Designing a minibinder for a DUF192 domain-containing protein

An exposed β-strand poses a mixed chemical problem. Its backbone needs hydrogen-bond partners at the right spacing, while the side chains around it may call for a nonpolar cover, a polar group or an opposite charge. The site considered here, on a DUF192 domain-containing protein from Coriobacteriales, sets a tryptophan and valines among serines and arginines. The binder is a 92-residue miniprotein.

Target sequence: MVPAEVRVRGPGGERVIDALVVGGFRERLVGLMGDFPPGACPVLAFPACRSLHTVGMGSPVDMAFVGPDGAVALSRRAVPPWRAVSCPGAAWALERVAADAPWPGEGDGVSLCVQTGREAPRDRRGS

Starting binder sequence: MKKLTMREVLKLIFAFIVLVASGGSEKEQQALIQRARDSGNEQLVEAMKKIKKFIKENKNYPLEAEAEKEDEKEVIVKLETKKGTLIVTVKN

All structures and binding effects described here are computed rather than measured, and may be mistaken.

In the starting model, the binder's first strand pairs with the target's, with L63, A65 and A67 making backbone hydrogen bonds to target S86, A84 and W82, respectively. Between them, binder E64 and E66 form salt bridges with target R76 and R83. The binder's first helix lies alongside, resting R7, L10, K11 and F14 against target W82 and reaching target R50 and S51 with S22.

Each mutant carries one substitution in the binder and is compared with the parent sequence, meaning the best design up to that point.

1. What does F14H, in the first helix, do to binding? Prediction: Affinity decreases. In the parent sequence, F14 lies against target V55, W82, R83 and A84, a patch with plenty of nonpolar surface. The mutant gives no reliable bound model, so its contacts cannot be described. Histidine is smaller and more polar than phenylalanine, and is probably a poorer cover for this patch.

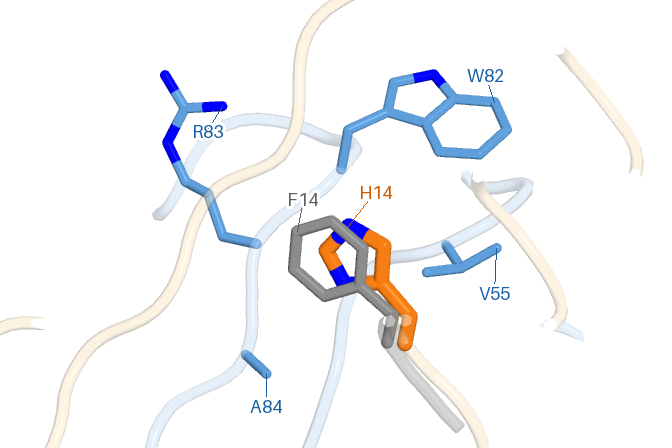
F14H with target V55, W82, R83 and A84; in the close-ups, the old side chain is gray, the new one orange and the target's residues blue. In every panel, a dashed line is a polar contact in that particular model; the description keeps to bonds found in a majority of the models.

2. How does S22N, at the end of the same helix, compare? Prediction: It boosts binding greatly. S22 hydrogen-bonds to target S51 and, through its own backbone, to target R50. N22 keeps that backbone bond, forms hydrogen bonds to the backbone of both R50 and S51, and rests against S51. Elsewhere, binder V18 gains contact with S51, while binder E64 loses contact with target V85. The longer amide side chain seems to reach backbone groups that serine cannot. S22N is carried forward into the parent sequence.

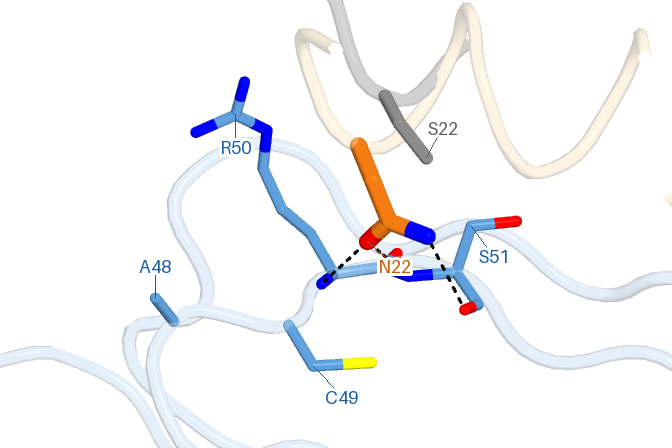
S22N with target A48, C49, R50 and S51.

3. What follows from L63Y, in the binder's first strand? Prediction: The substitution is strongly deleterious. L63 engages target S86 through a bond between their backbones. Y63 preserves it, and adds both packing and another hydrogen bond with S86, but binder V18 loses its contact with target S51. The rigid ring may fit awkwardly and disturb the seating of the helix, at a cost that the new contacts do not repay.

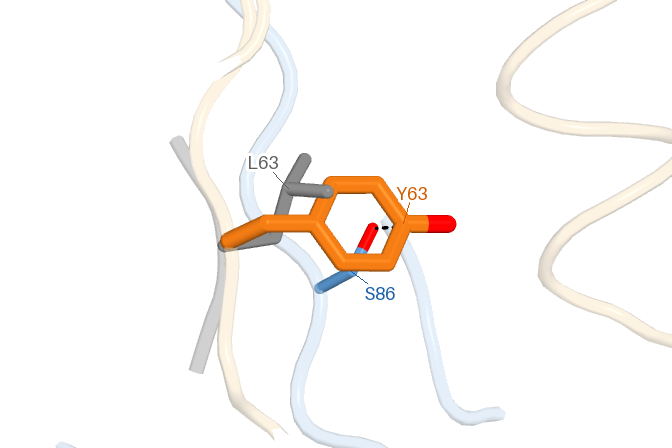
L63Y with target S86.

4. What is the effect of A21R, near the end of the first helix? Prediction: Binding is greatly diminished. The backbone of A21 hydrogen-bonds to target R50, whereas the arginine mutant cannot be placed on the target with confidence. A likely explanation is that a long side chain lacks room where alanine's methyl group fits. A positive charge near R50 could add to the difficulty.

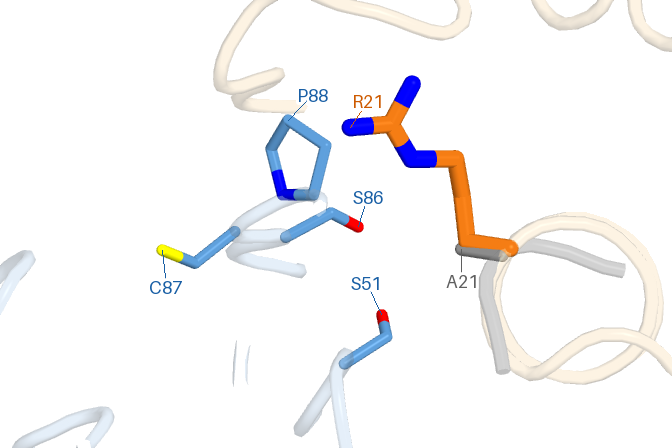
A21R with target S51, S86, C87 and P88.

5. How does the first strand respond to A65I? Prediction: Affinity decreases sharply. Both residues pair with the backbone of target A84, and isoleucine also presses its side chain against A84. Although isoleucine generally suits β-strands, its branched bulk may crowd the interface or the binder's own core here. The contacts alone do not account for the loss.

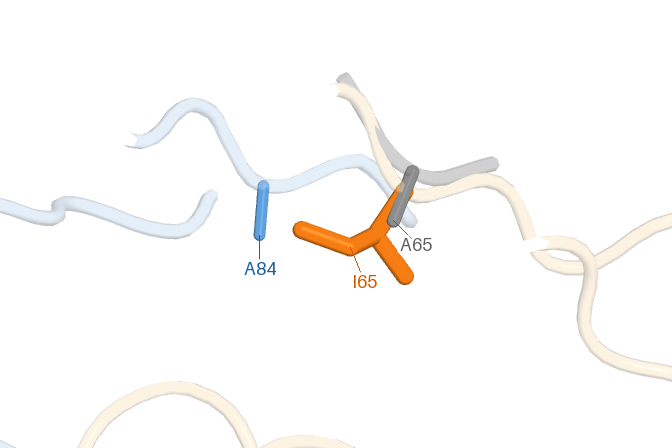
A65I with target A84.

6. Does G23E, in the loop after the first helix, change binding? Prediction: The effect is neutral. G23 only grazes target R50, while E23 lies against it and forms a salt bridge. At the same time, the backbone bond from binder A21 to R50 disappears. The gain and loss may cancel, and a charge pair exposed to water is often worth little. The parent sequence keeps glycine.

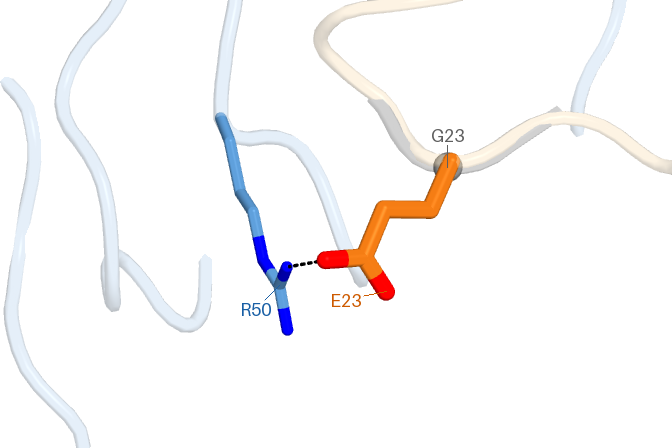
G23E with target R50.

7. What happens with Y61K, in the loop leading into the first strand? Prediction: It is deleterious. Tyrosine and lysine each make only marginal contact with target P88, so the interface offers no clear explanation. The aromatic ring may help hold the binder's own loop in shape, a job that a flexible, charged side chain would do less well.

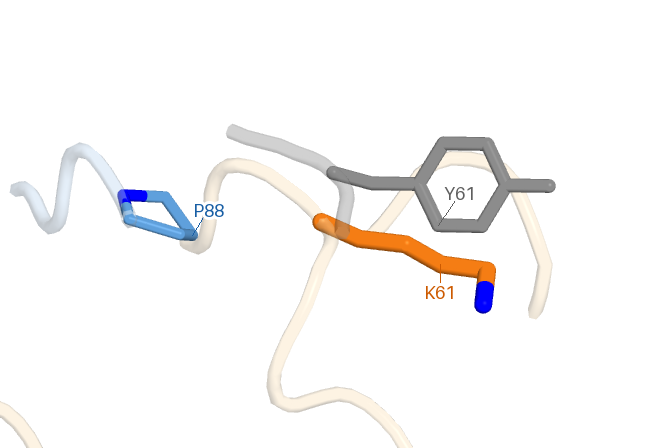
Y61K with target P88.

8. How does L63F fare in the first strand? Prediction: Binding is diminished. F63 retains leucine's backbone pairing with target S86 and adds side-chain packing against that residue. The predicted loss is smaller than with tyrosine, which suggests that the hydroxyl contributes to that mutant's difficulty. Even without it, a broad, flat ring appears to suit this position less well than leucine.

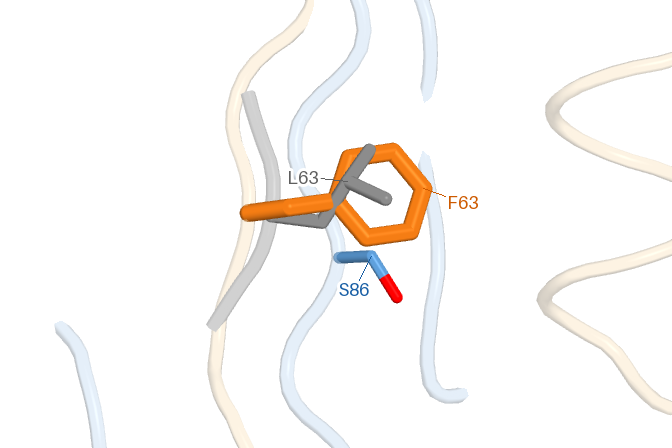
L63F with target S86.

9. And what of L63N? Prediction: Affinity decreases. The backbone bond to target S86 remains, asparagine adds another hydrogen bond to S86, and binder E64 regains contact with target V85. These additions do not explain a decline. Asparagine is close to leucine in shape but is polar and less inclined to form strands, so the cost may lie in the binder's own packing or in stripping water from the amide.

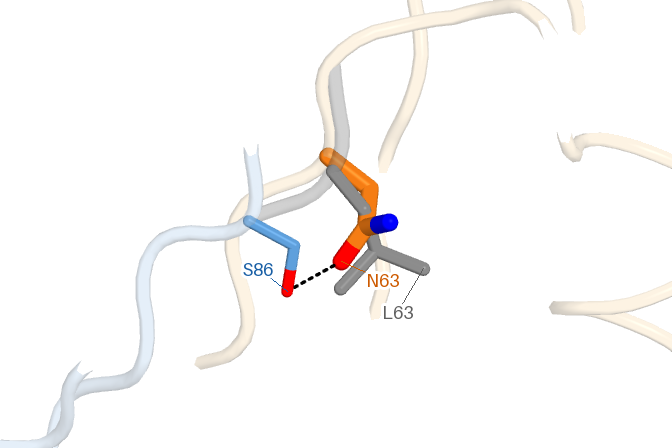
L63N with target S86.

10. What does E66N, further along the strand, do? Prediction: The substitution is deleterious. E66 both lies against target R83 and forms a salt bridge with it. The shorter, uncharged N66 still touches R83, but the salt bridge is gone. The simplest inference is that the negative charge matters, perhaps because strand pairing holds it right beside the arginine.

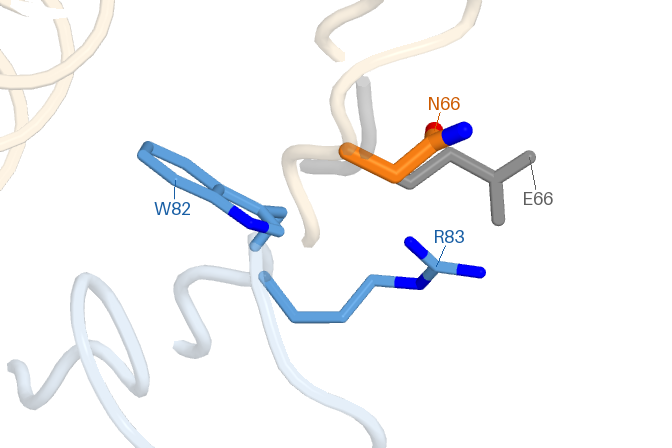
E66N with target W82 and R83.

11. What is the result of A21I in the first helix? Prediction: Affinity falls steeply. I21 packs against target S51 and S86, and binder L63 gains a further backbone hydrogen bond to S86, but the bond from the backbone of position 21 to target R50 is lost. Because isoleucine is uncharged, its similar outcome to arginine points to size as the shared problem.

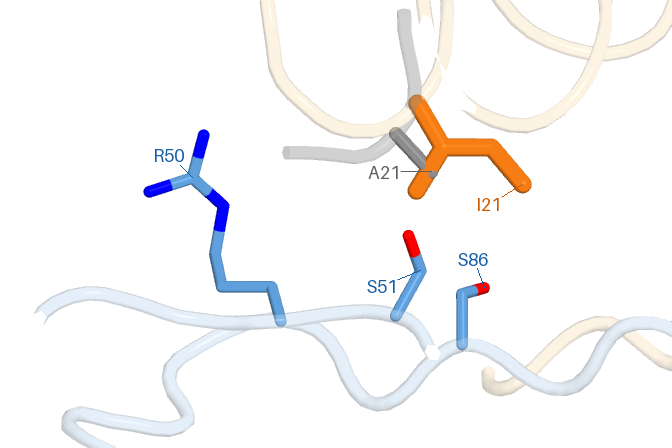
A21I with target R50, S51 and S86.

12. How does F14Y, also in that helix, affect the complex? Prediction: It diminishes binding. Y14 covers the same target residues as phenylalanine, V55, W82, R83 and A84, and adds a hydrogen bond to the backbone of W82. However, binder A67 loses its own backbone bond to W82, so the hydroxyl may be competing with the strand pairing. Together with F14H, this suggests that the patch prefers a ring without polar groups.

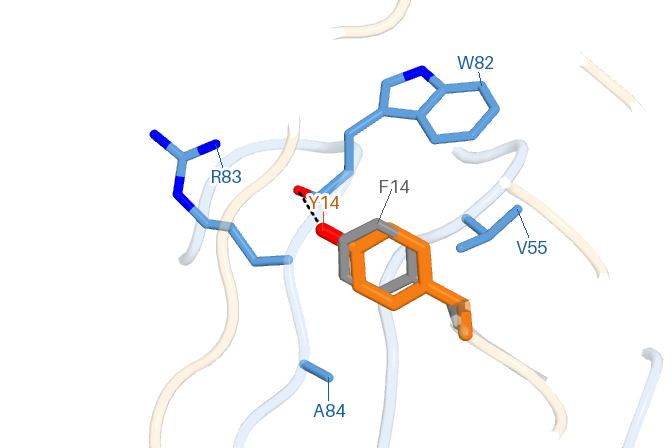
F14Y with target V55, W82, R83 and A84.

13. What comes of A67K, in the first strand? Prediction: The substitution is beneficial. A67 meets target W82 only through the backbone. K67 preserves that hydrogen bond and also lays its side chain against W82. Lysine's methylene groups can cover an indole ring, and its positive charge may interact favorably with the ring's electrons, though the contacts do not establish this. A67K joins S22N in the parent sequence.

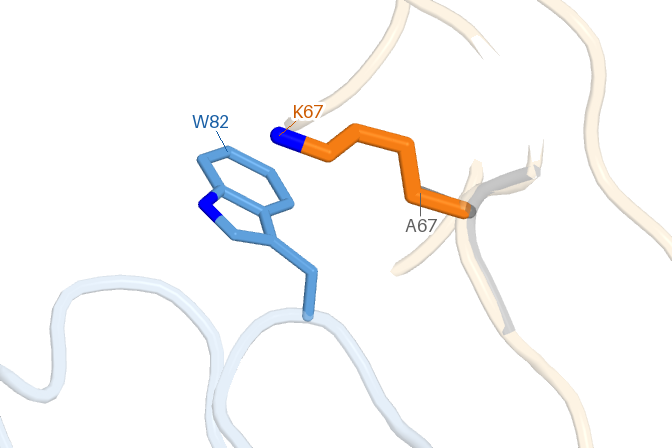
A67K with target W82.

14. Does V18H, in the first helix, make a difference? Prediction: Affinity is essentially unchanged. V18 touches target S51 and H53, while H18 touches only H53. Contact between the histidine rings may compensate for the loss at S51, or that contact may simply contribute little. This position seems able to take a larger, more polar side chain, but the parent sequence retains valine.

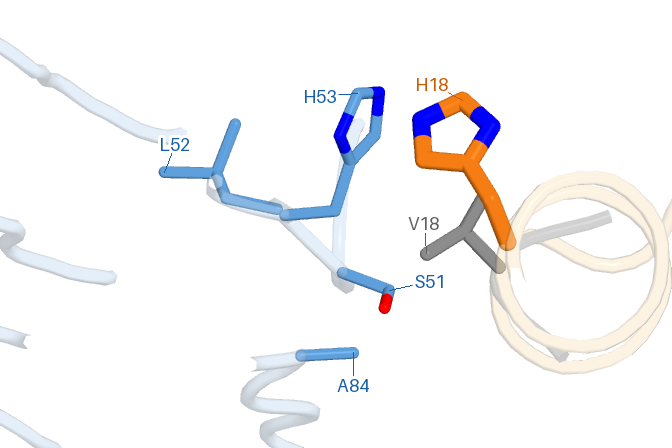
V18H with target S51, L52, H53 and A84.

15. Where does L63M leave the design? Prediction: The substitution is neutral. M63 keeps the backbone pairing with target S86 and adds packing against it. Like leucine, methionine is nonpolar and has no ring, and its flexibility probably lets it settle into the same space. Since phenylalanine and tyrosine also pack against S86, that contact is a poor guide to the outcome. Leucine stays.

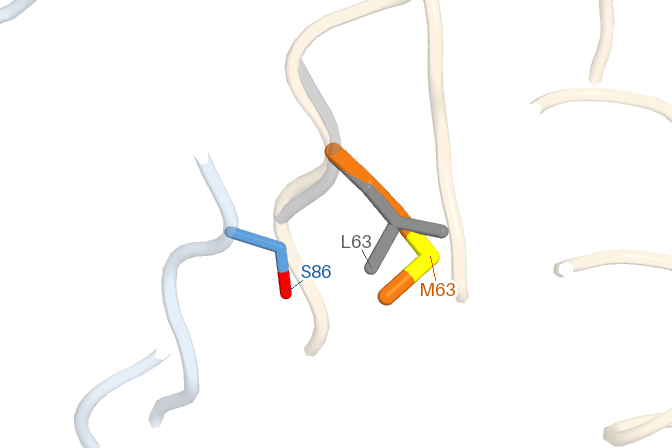
L63M with target S86.

16. What does A21W do in the first helix? Prediction: It is strongly deleterious. W21 retains alanine's backbone bond to target R50, touches target S51, S86 and P88, and hydrogen-bonds to S86. Binder P62 also gains contact with P88. Charged, aliphatic and aromatic replacements all bring large predicted losses here, whether or not the R50 bond is seen to survive. The added contacts may therefore reflect crowding in a space suited to alanine.

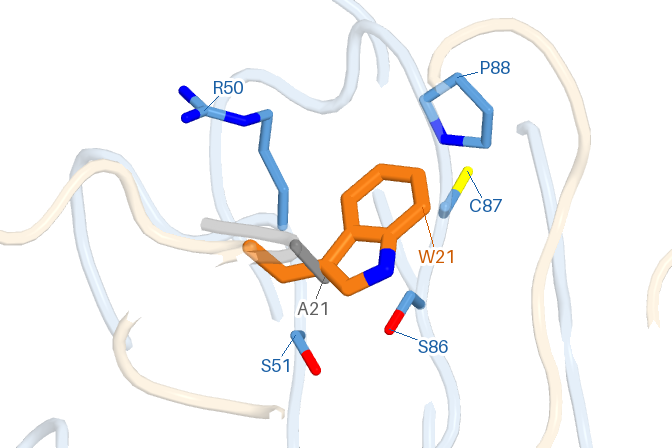
A21W with target R50, S51, S86, C87 and P88.

17. How does L63T compare with the parent sequence? Prediction: Binding is diminished by a wide margin. Whereas L63 pairs with the backbone of target S86, T63 has no consistent contact with the target. The binder shifts position, and its V18 loses contact with target S51. Threonine usually suits strands, but it is short, polar and branched next to the backbone, and may fail to supply the packing that holds this end of the strand in place.

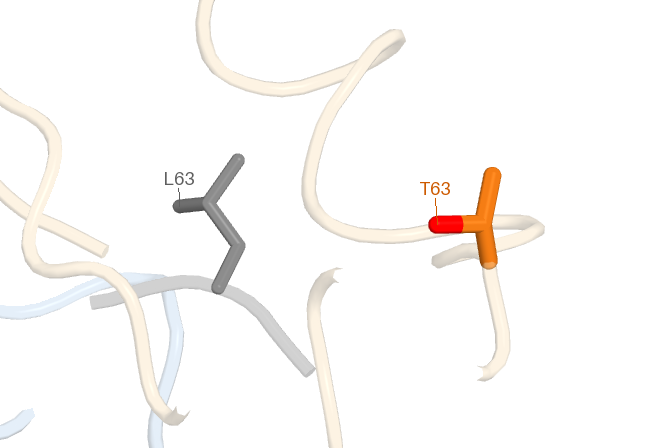
L63T, with the old binder laid onto the new pose and no target residue near enough to be drawn.

18. What is the effect of L10N, early in the first helix? Prediction: It is neutral. Leucine and asparagine both rest against target W82. With binder R7, K11, F14 and K67 also surrounding that tryptophan in the parent sequence, position 10 may be peripheral enough for its polarity to matter little. The substitution is not carried forward.

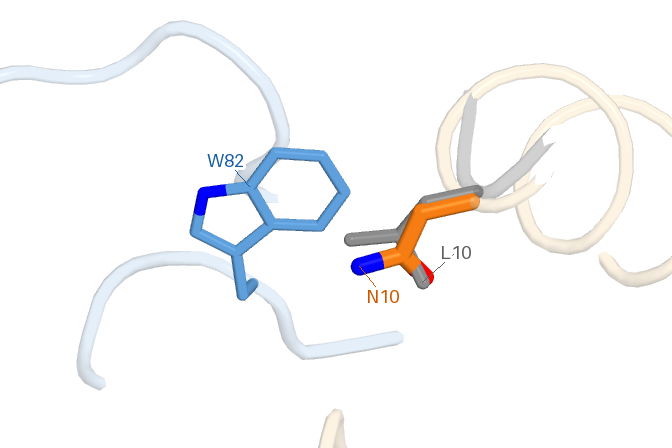
L10N with target W82.

The best design overall is S22N/A67K. Its interface is modelled with confidence, and its predicted binding is far better than that of the starting design.

Final binder sequence: MKKLTMREVLKLIFAFIVLVANGGSEKEQQALIQRARDSGNEQLVEAMKKIKKFIKENKNYPLEAEKEKEDEKEVIVKLETKKGTLIVTVKN

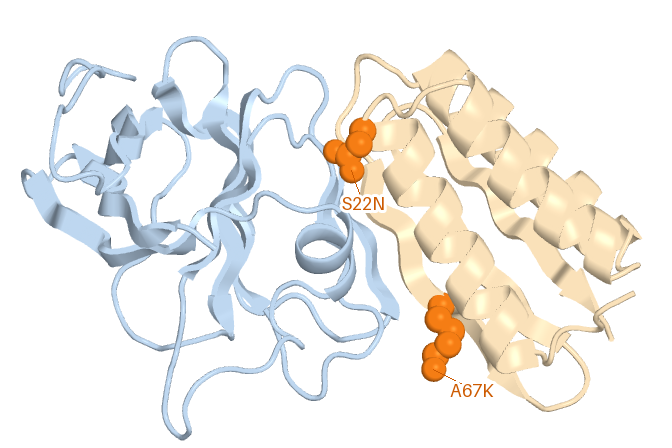
The whole final complex, with the target in pale blue, the binder in pale orange and the side chains that differ from the start as orange spheres.

What does this target want from a binder? The predictions favor a strand that pairs with target S86, A84 and W82 through the backbone of binder positions 63, 65 and 67. Along it, they favor leucine or methionine at 63, a small alanine at 65, glutamate at 66 opposite target R83, and lysine at 67 against target W82. Binder E64 forms a salt bridge with target R76, but no mutant tests its importance.

On the helix, the predictions favor phenylalanine at 14 over the patch around target V55 and W82, alanine at 21, and asparagine at 22 to hydrogen-bond with the backbone of target R50 and S51. Binder R7 and K11 help cover W82 but are likewise untested. Positions 10, 18 and 23 each tolerate the polar replacement tried, with no predicted gain.

The changes that the predictions disfavor are bulk at binder positions 21 and 65, polar rings at 14, aromatic or short polar side chains at 63, loss of the charge at 66, and lysine in place of Y61. Extra contacts alone do not raise predicted affinity on this surface. The favored substitutions add side-chain interactions while leaving the existing backbone hydrogen bonds intact.